# A helical minibinder against a Labrys DUF2267 protein

The binder covers a largely helical surface of the DUF2267 domain-containing protein from Labrys. The patch is rich in glycine, alanine and methionine, with neighbouring loops that offer a histidine and exposed backbone groups. The 66-residue minibinder lays two helices across it.

Target sequence: MEELVAQLGAKIGVSPDVATQAIGAVLAFLEREGPADAVSKLVDSISGAREVTNEAMNAQSGGFMGMLAGMVGHVGGGIAGLGGQLMALGLDLNQIQAIGKELFAYAEKEAGPEVVGKIVAEIPELGQFV

Starting binder: YTVPELRHYLRLIRSFGRAVDANVRDAERHGTRAETRGARQAARPFRQNARRQWRADVREIRRQLA

A model of the two together, with the target as the first chain:
């Protein structure tokens, strides 16, 4: 988690808090929409990501993370809801695209191309980030 | 960015807005007070940022087509 946050900060110029919240929102979206076994392997391959993901899935976590979770509620919102969450963090579309690419490059390195492939197979819109 | 790419970004912003608006409406009709409050609070910074980016992208499209 700390390594990925640092890579996003260096590459995209976001604060550690924004990077953490963005990663949390993306991983929570994958938990809701992606293949359960592949997403579990991905989240577990990133040190500290499980805790951040759980916070991002719970609207009662408090702070900005809880507000983001409440933004999609039980409706989920799909990938468009995720996009709204990331824009609510203050990110522009270029930064969102870069976060997606950096996160999936990191995921491929840590969890392997088979895990990433299963996720993209179930959510084809994510193919642009691989 | 090209005009087609900028137009794609505008469509993405509209799509994100529809998802945010749908969640706020659903929370108002079916959600708890906390869920409604959270959805409304998150919608404000989203709308501010989305408007800013929308206007910038429209300006750039107009500049390239001038």
């Amino acid at each position: 988690m700390e390594e990925l946050v640092a890579q996003l900060g260096a590459k995209i110029g976001v604060s550690p808090d924004v990077a953490t919240q963005a990663i949390g929102a993306v991983l929570a979206f994958l938990e809701r929409e992606g293949p359960a076994d592949a997403v579990s392997k991905l989240v577990d391959s990133i040190s500290g990501a499980r805790e951040v993901t759980n916070e991002a899935m719970n609207a009662q976590s408090g702070g900005f993370m809880g507000m983001l979770a409440g933004m999609v509620g039980h409706v989920g919102g799909g990938i468009a809801g995720l996009g709204g969450q990331l824009m609510a963090l203050g990110l522009d579309l270029n930064q969102i695209q870069a976060i997606g690419k950096e996160l999936f490059a990191y995921a491929e390195k840590e969890a392997g191309p088979e895990v990433v492939g299963k996720i993209v197979a179930e959510i084809p819109e994510l193919g642009q980030f691989v | 960015y090209t005009v087609p790419e900028l137009r794609h970004y505008l469509r993405l912003i509209r799509s994100f807005g529809r998802a945010v608006d749908a969640n706020v409406r659903d929370a108002e009709r079916h959600g708890t007070r906390a869920e409604t409050r959270g959805a409304r609070q998150a919608a404000r910074p989203f709308r501010q940022n989305a408007r800013r980016q929308w206007r910038a992208d429209v300006r750039e499209i107009r500049r390239q087509l001038a």

All structures and effects on binding are a prediction model's presumably reasonable guesses, not measurements. Each step mutates the template, meaning the best design so far, and mutated positions always belong to the binder.

## Step 1: Positions 30 and 45

The mutations are H to N at position 30, in helix 1 with no steady contact, and P to N at position 45, in helix 2 against target A88. The variant ranks worse. N45 touches target M67 and A88 and hydrogen bonds to the A88 backbone, but binder Y1 and Y9 lose interactions with target N94, which may outweigh the gain.

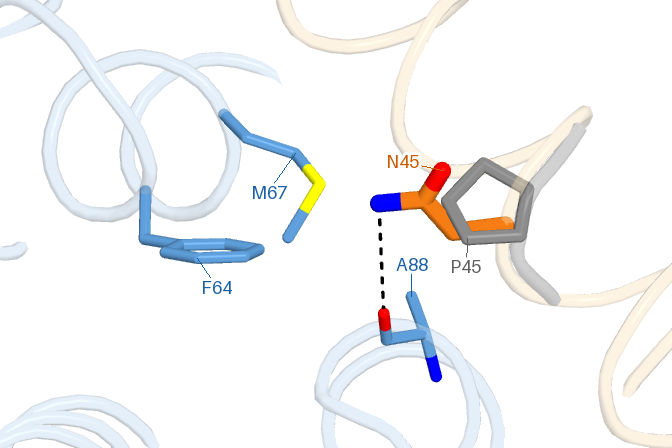
P to N at position 45 beside target F64, M67 and A88, with the old side chain gray, the new one orange and target residues blue. These views use one predicted model apiece and draw its polar contacts as dashes; the discussion ignores those that don't recur across predictions.

## Step 2: Positions 41 and 45

Q to R at position 41 joins P to N at position 45; the old residues rest on target M67 and A88, respectively. The pair is predicted to weaken binding. Both contacts persist, and R41 bonds to the backbone of target G63. Lost packing elsewhere, on target V72, V75 and N94, may be the cost.

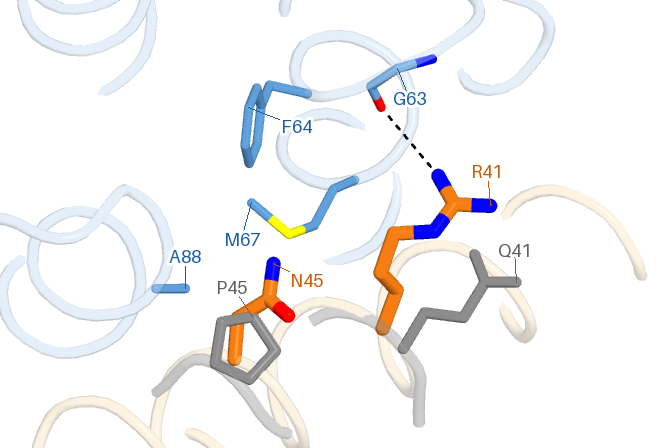
Q to R at position 41 and P to N at position 45, near target G63, M67 and A88.

## Step 3: Positions 9 and 49

Y to V at position 9 replaces a ring that touches target L93 and bonds to N94. N to K at position 49 replaces an amide bonded to the backbone of target M87 and L91. The design ranks far worse and cannot be placed reliably. Lysine cannot both donate and accept hydrogen bonds as asparagine does, which may contribute.

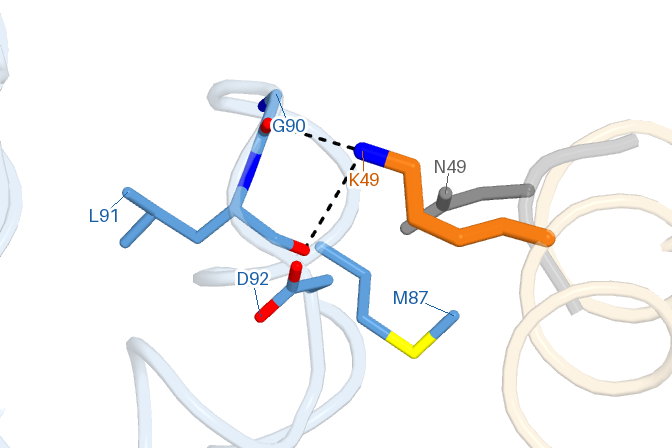
N to K at position 49, with target M87, G90 and L91.

## Step 4: Positions 9 and 49

The same contacts are at stake with Y to N at position 9 and N to Y at position 49. Predicted binding is much weaker, with no dependable pose. Tyrosine may be too long for the backbone bonds of binder N49, though neither mutation is isolated.

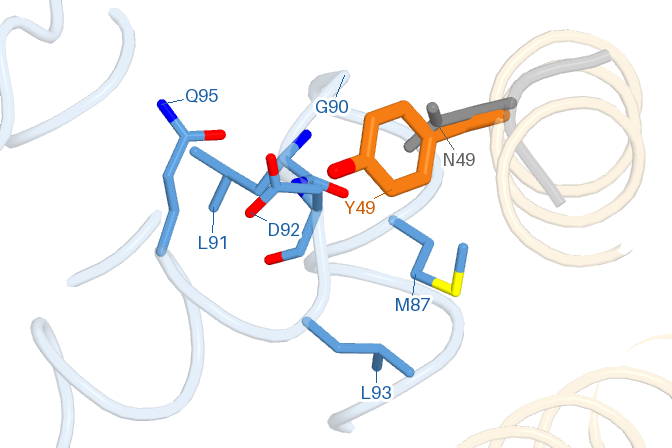
N to Y at position 49, overlaid on the template pose near target M87, G90 and L91.

## Step 5: Positions 1 and 16

Y to Q at position 1 alters a contact with target N94, while F to L at position 16 shrinks a residue lying across target A80, G83, M87 and L93. Together they are predicted to be strongly deleterious. Docking is uncertain; leucine perhaps covers this shallow surface less well than a flat ring.

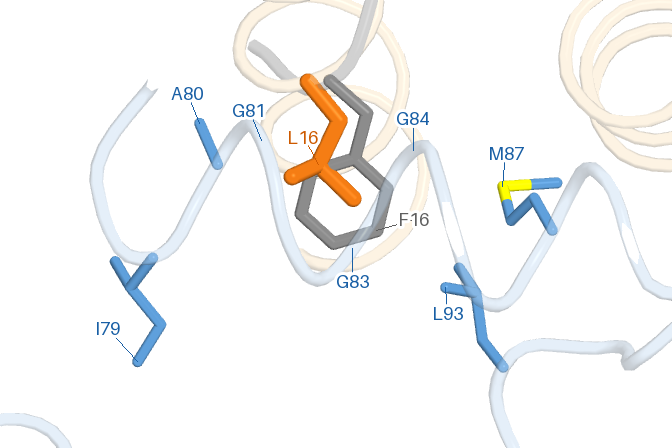
F to L at position 16, overlaid on the template pose near target A80, G83, M87 and L93.

## Step 6: Positions 26 and 41

D to Q at position 26 and Q to V at position 41 change residues touching target V75 and M67, respectively. The variant ranks far worse. No trustworthy contacts are available to explain this, although valine generally suits helices poorly.

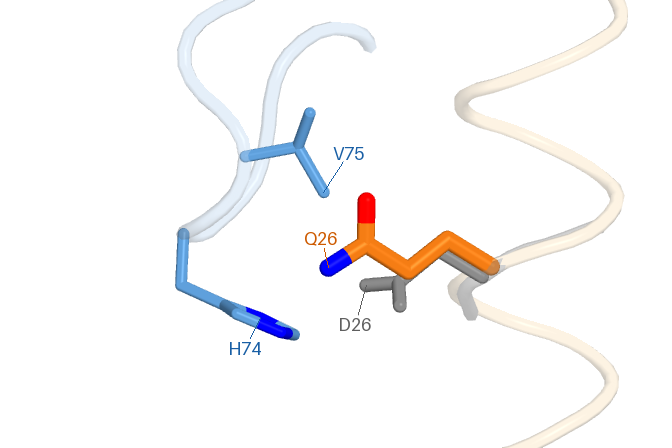
D to Q at position 26, overlaid on the template pose near target H74 and V75.

## Step 7: Positions 13, 23, 49 and 50

Helix 1 receives I to V at position 13, which touches target M87 and L93, and N to Y at position 23, which bonds to the backbone of target G70 and M71. Helix 2 receives N to V at position 49, another backbone partner, and A to L at position 50, which grazes target M87. Binding is predicted to weaken sharply, and the placement is unclear. Removing two backbone-binding amides is one plausible cause.

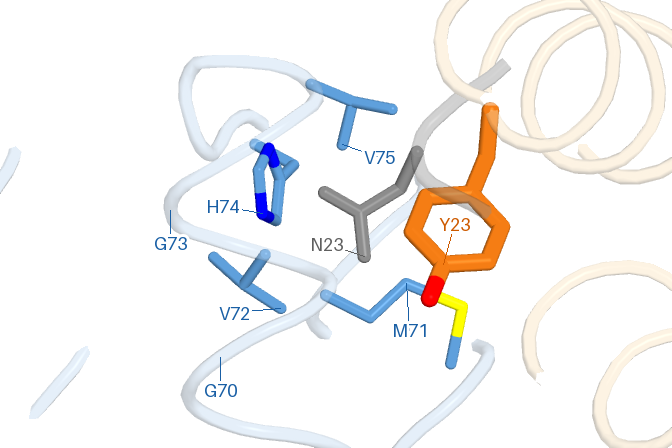
N to Y at position 23, with target G70, M71 and V72.

## Step 8: Positions 26, 38, 39 and 46

This step combines D to T at position 26, G to W at position 38, A to Y at position 39 and F to H at position 46. Binder D26 touches target V75, G38 and A39 skim target G70, and F46 covers target M71, G84, M87 and A88. The result ranks far worse, without a settled pose. Bulky rings may crowd the interface, and histidine may be too polar for its patch.

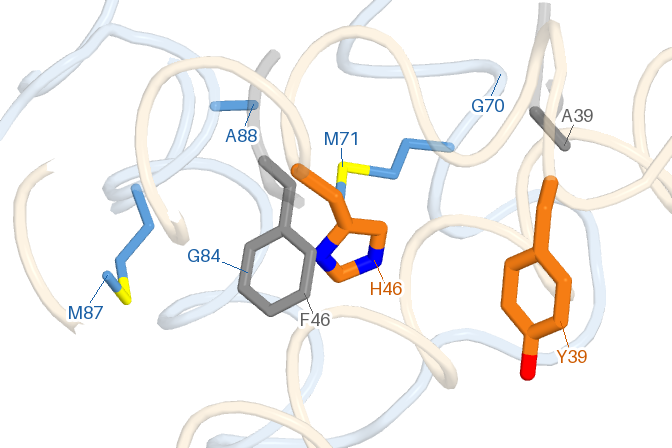
F to H at position 46 and A to Y at position 39, overlaid on the template pose near target G70, M71 and M87.

## Step 9: Positions 20 and 53

V to T at position 20 affects a contact with target M71, and Q to V at position 53 replaces an amide bonded to the backbone of target L91 and L93. The prediction is strongly deleterious, leaving the complex ill-defined. Valine's side chain cannot make those bonds, and threonine may bury a hydroxyl unfavorably.

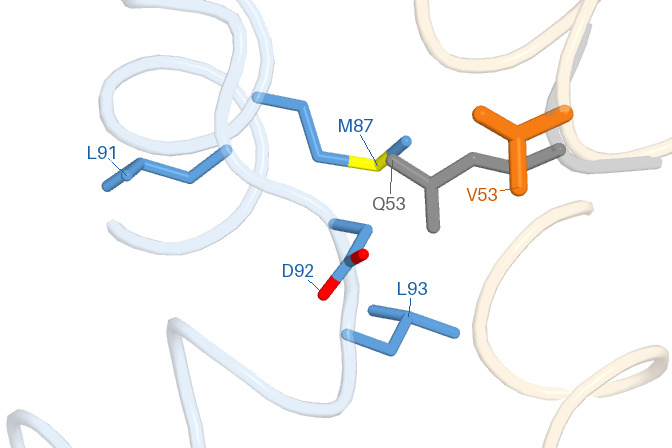
Q to V at position 53, overlaid on the template pose near target L91, D92 and L93.

## Step 10: Positions 23 and 45

N to F at position 23 replaces the backbone partner of target G70 and M71, alongside P to I at position 45, next to target A88. This ranks far below the template. No reliable arrangement emerges, suggesting that added hydrophobicity alone is insufficient even on this nonpolar surface.

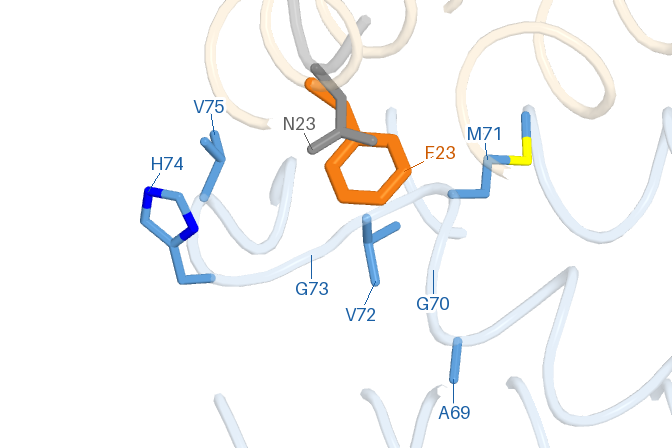
N to F at position 23, overlaid on the template pose near target G70, M71 and H74.

## Step 11: Positions 15 and 41

S to A at position 15, which brushes target A80, accompanies Q to R at position 41, on target M67. Predicted binding falls steeply. The pose is uncertain, and the known contacts do not explain so large an effect.

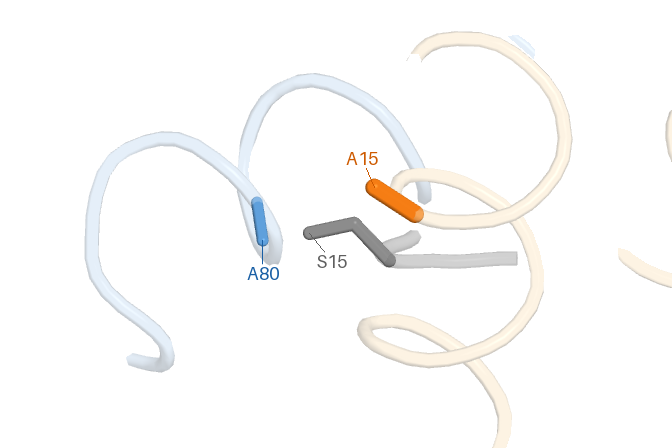
S to A at position 15, overlaid on the template pose near target A80.

## Step 12: Positions 9, 30, 41 and 45

Earlier mutations meet here: Y to N at position 9, H to N at position 30, Q to R at position 41 and P to N at position 45. Binder Y9 contacts target L93 and N94, H30 has no steady partner, and Q41 and P45 touch target M67 and A88. The combination ranks better and becomes the template.

N9, R41 and N45 retain packing on target L93, M67 and A88, while N30 grazes target H74. Binder F16 and V20 gain target G84, and N23 gains target H74. The G84 contacts also appear in steps 1 and 2, so they cannot alone explain the improvement. Each mutation has already appeared in a lower-ranking variant, suggesting that context matters.

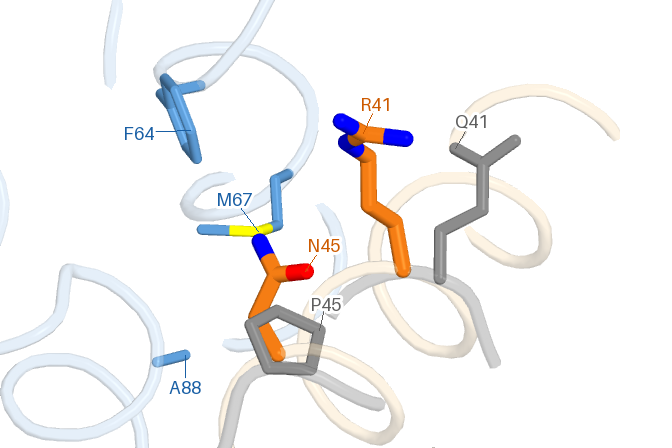
Q to R at position 41 and P to N at position 45, with target F64, M67 and A88.

## Step 13: Positions 27, 34, 46 and 49

A to S at position 27 and A to T at position 34 change contacts with target H74 and A59. They come with F to Y at position 46, over target G84, M87 and A88, and N to Y at position 49, bonded to the target backbone. The set ranks far worse, with no convincing placement. Losing the amide or burying a hydroxyl could be responsible.

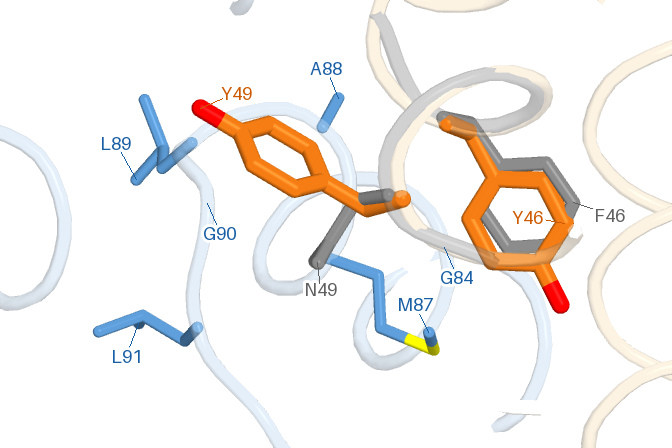
F to Y at position 46 and N to Y at position 49, overlaid on the template pose near target G84, M87 and L91.

## Step 14: Positions 7 and 57

R to I at position 7 and D to A at position 57 remove helical charges that have no steady target contact. The pair is predicted to be beneficial and is carried forward. Neither new residue engages the target, and binder Q53 loses its packing on target M87. The contacts offer no explanation, though an effect on the binder's own fold is possible.

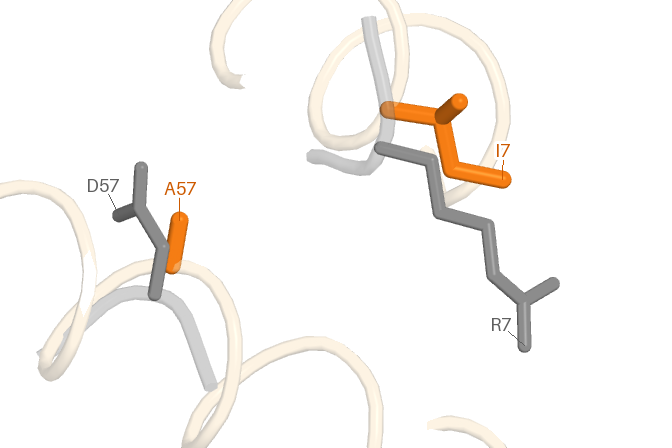
R to I at position 7 and D to A at position 57, with no target residue close enough to draw.

## Step 15: Positions 1 and 2

The N-terminal loop takes Y to Q at position 1 and T to S at position 2. Y1 packs against and bonds to target N94, whereas T2 has no lasting partner. The changes are predicted to strengthen binding, and both enter the template. Neither new residue holds a target contact, so the N94 interaction appears dispensable; the gain itself is unexplained.

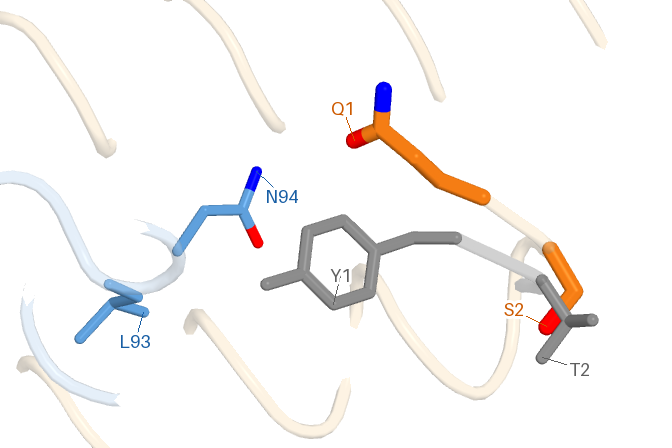
Y to Q at position 1 and T to S at position 2, with target L93 and N94.

## Step 16: Positions 31, 42, 49 and 50

G to Q at position 31 and A to Y at position 50 enlarge residues that graze target H74 and M87, respectively. With them come A to M at position 42, on target M67 and M71, and N to I at position 49, bonded to the target backbone. The design ranks far worse.

Q31 bonds to target H74, and M42 additionally reaches target L68, Q85 and A88, while Y50 finds no steady partner. However, I49 packs without the backbone bonds, and binder A27 and A34 lose target H74 and A59. The added contacts apparently fail to offset these losses.

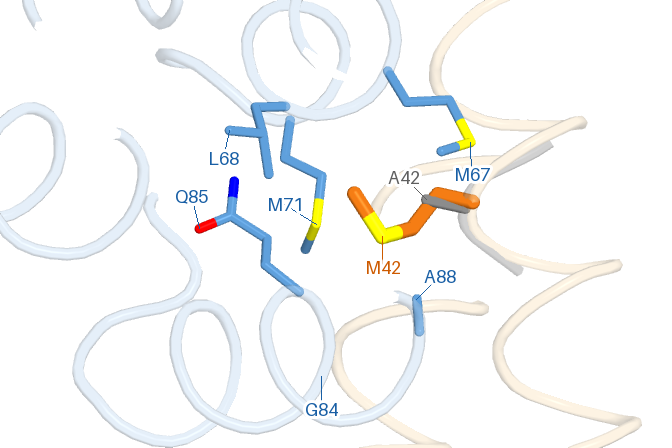
A to M at position 42, with target M67, L68, M71, Q85 and A88.

## Step 17: Positions 9, 19, 26 and 41

The mutations are N to H at position 9, A to E at position 19, D to E at position 26 and R to E at position 41. The old residues touch target L93, A80, H74 and M67, respectively. The predicted effect is about neutral, so the template stays. E19 gains a hydrogen bond to target H74, while positions 26 and 41 lose theirs to target H74 and G63. Gains and losses may roughly cancel.

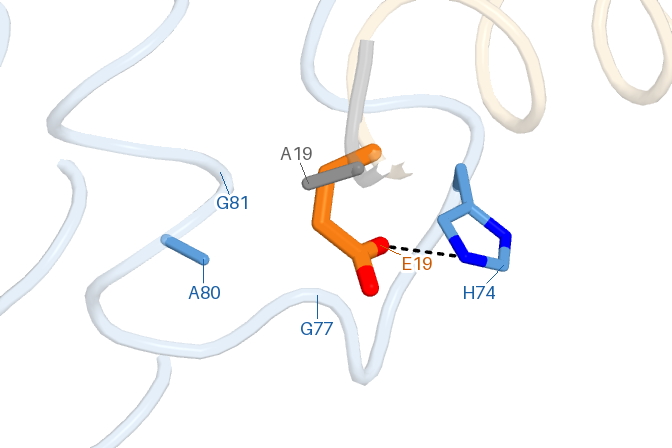
A to E at position 19, with target H74, G77, A80 and G81.

## What the target wants from a binder

The best design comes from step 15, retains the mutations of steps 12 and 14, and ranks far better than the start, with a confidently predicted interface.

Final binder: QSVPELIHNLRLIRSFGRAVDANVRDAERNGTRAETRGARRAARNFRQNARRQWRAAVREIRRQLA

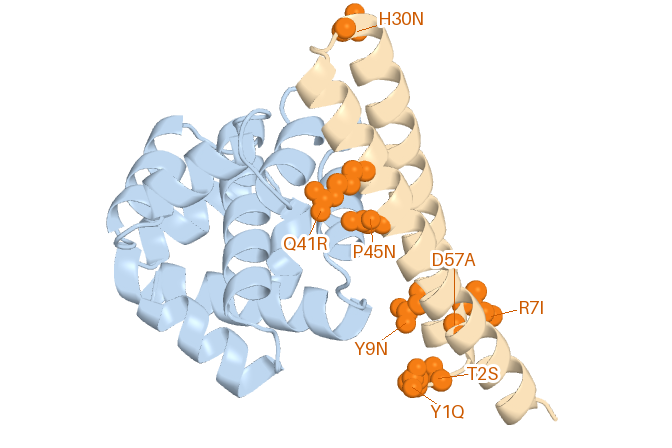
The final complex, with the target pale blue, the binder pale orange and side chains that differ from the start as orange spheres.

The predictions favor a nonpolar center, with binder I13, F16, V20 and F46 covering the target helix around G84 and M87 and reaching L93. Beside it, they favor amides at binder positions 49 and 53, bonded to the backbone of target M87, L91 and L93. Alanines at binder positions 27, 34 and 42 suit close approaches. Around this center, binder N23 meets target M71, D26 bonds to target H74, and N9, R41 and N45 touch target L93, M67 and A88.

The predictions disfavor replacing binder N49, putting aromatic rings at position 23, or altering F16, F46 or Q53, although every such change comes with other mutations. Positions 9, 19, 26 and 41 accept some polar alternatives in the right combination. Overall, the modelled gains come from preserving the center while changing the rim and residues outside the interface, and extra contacts alone are a poor guide.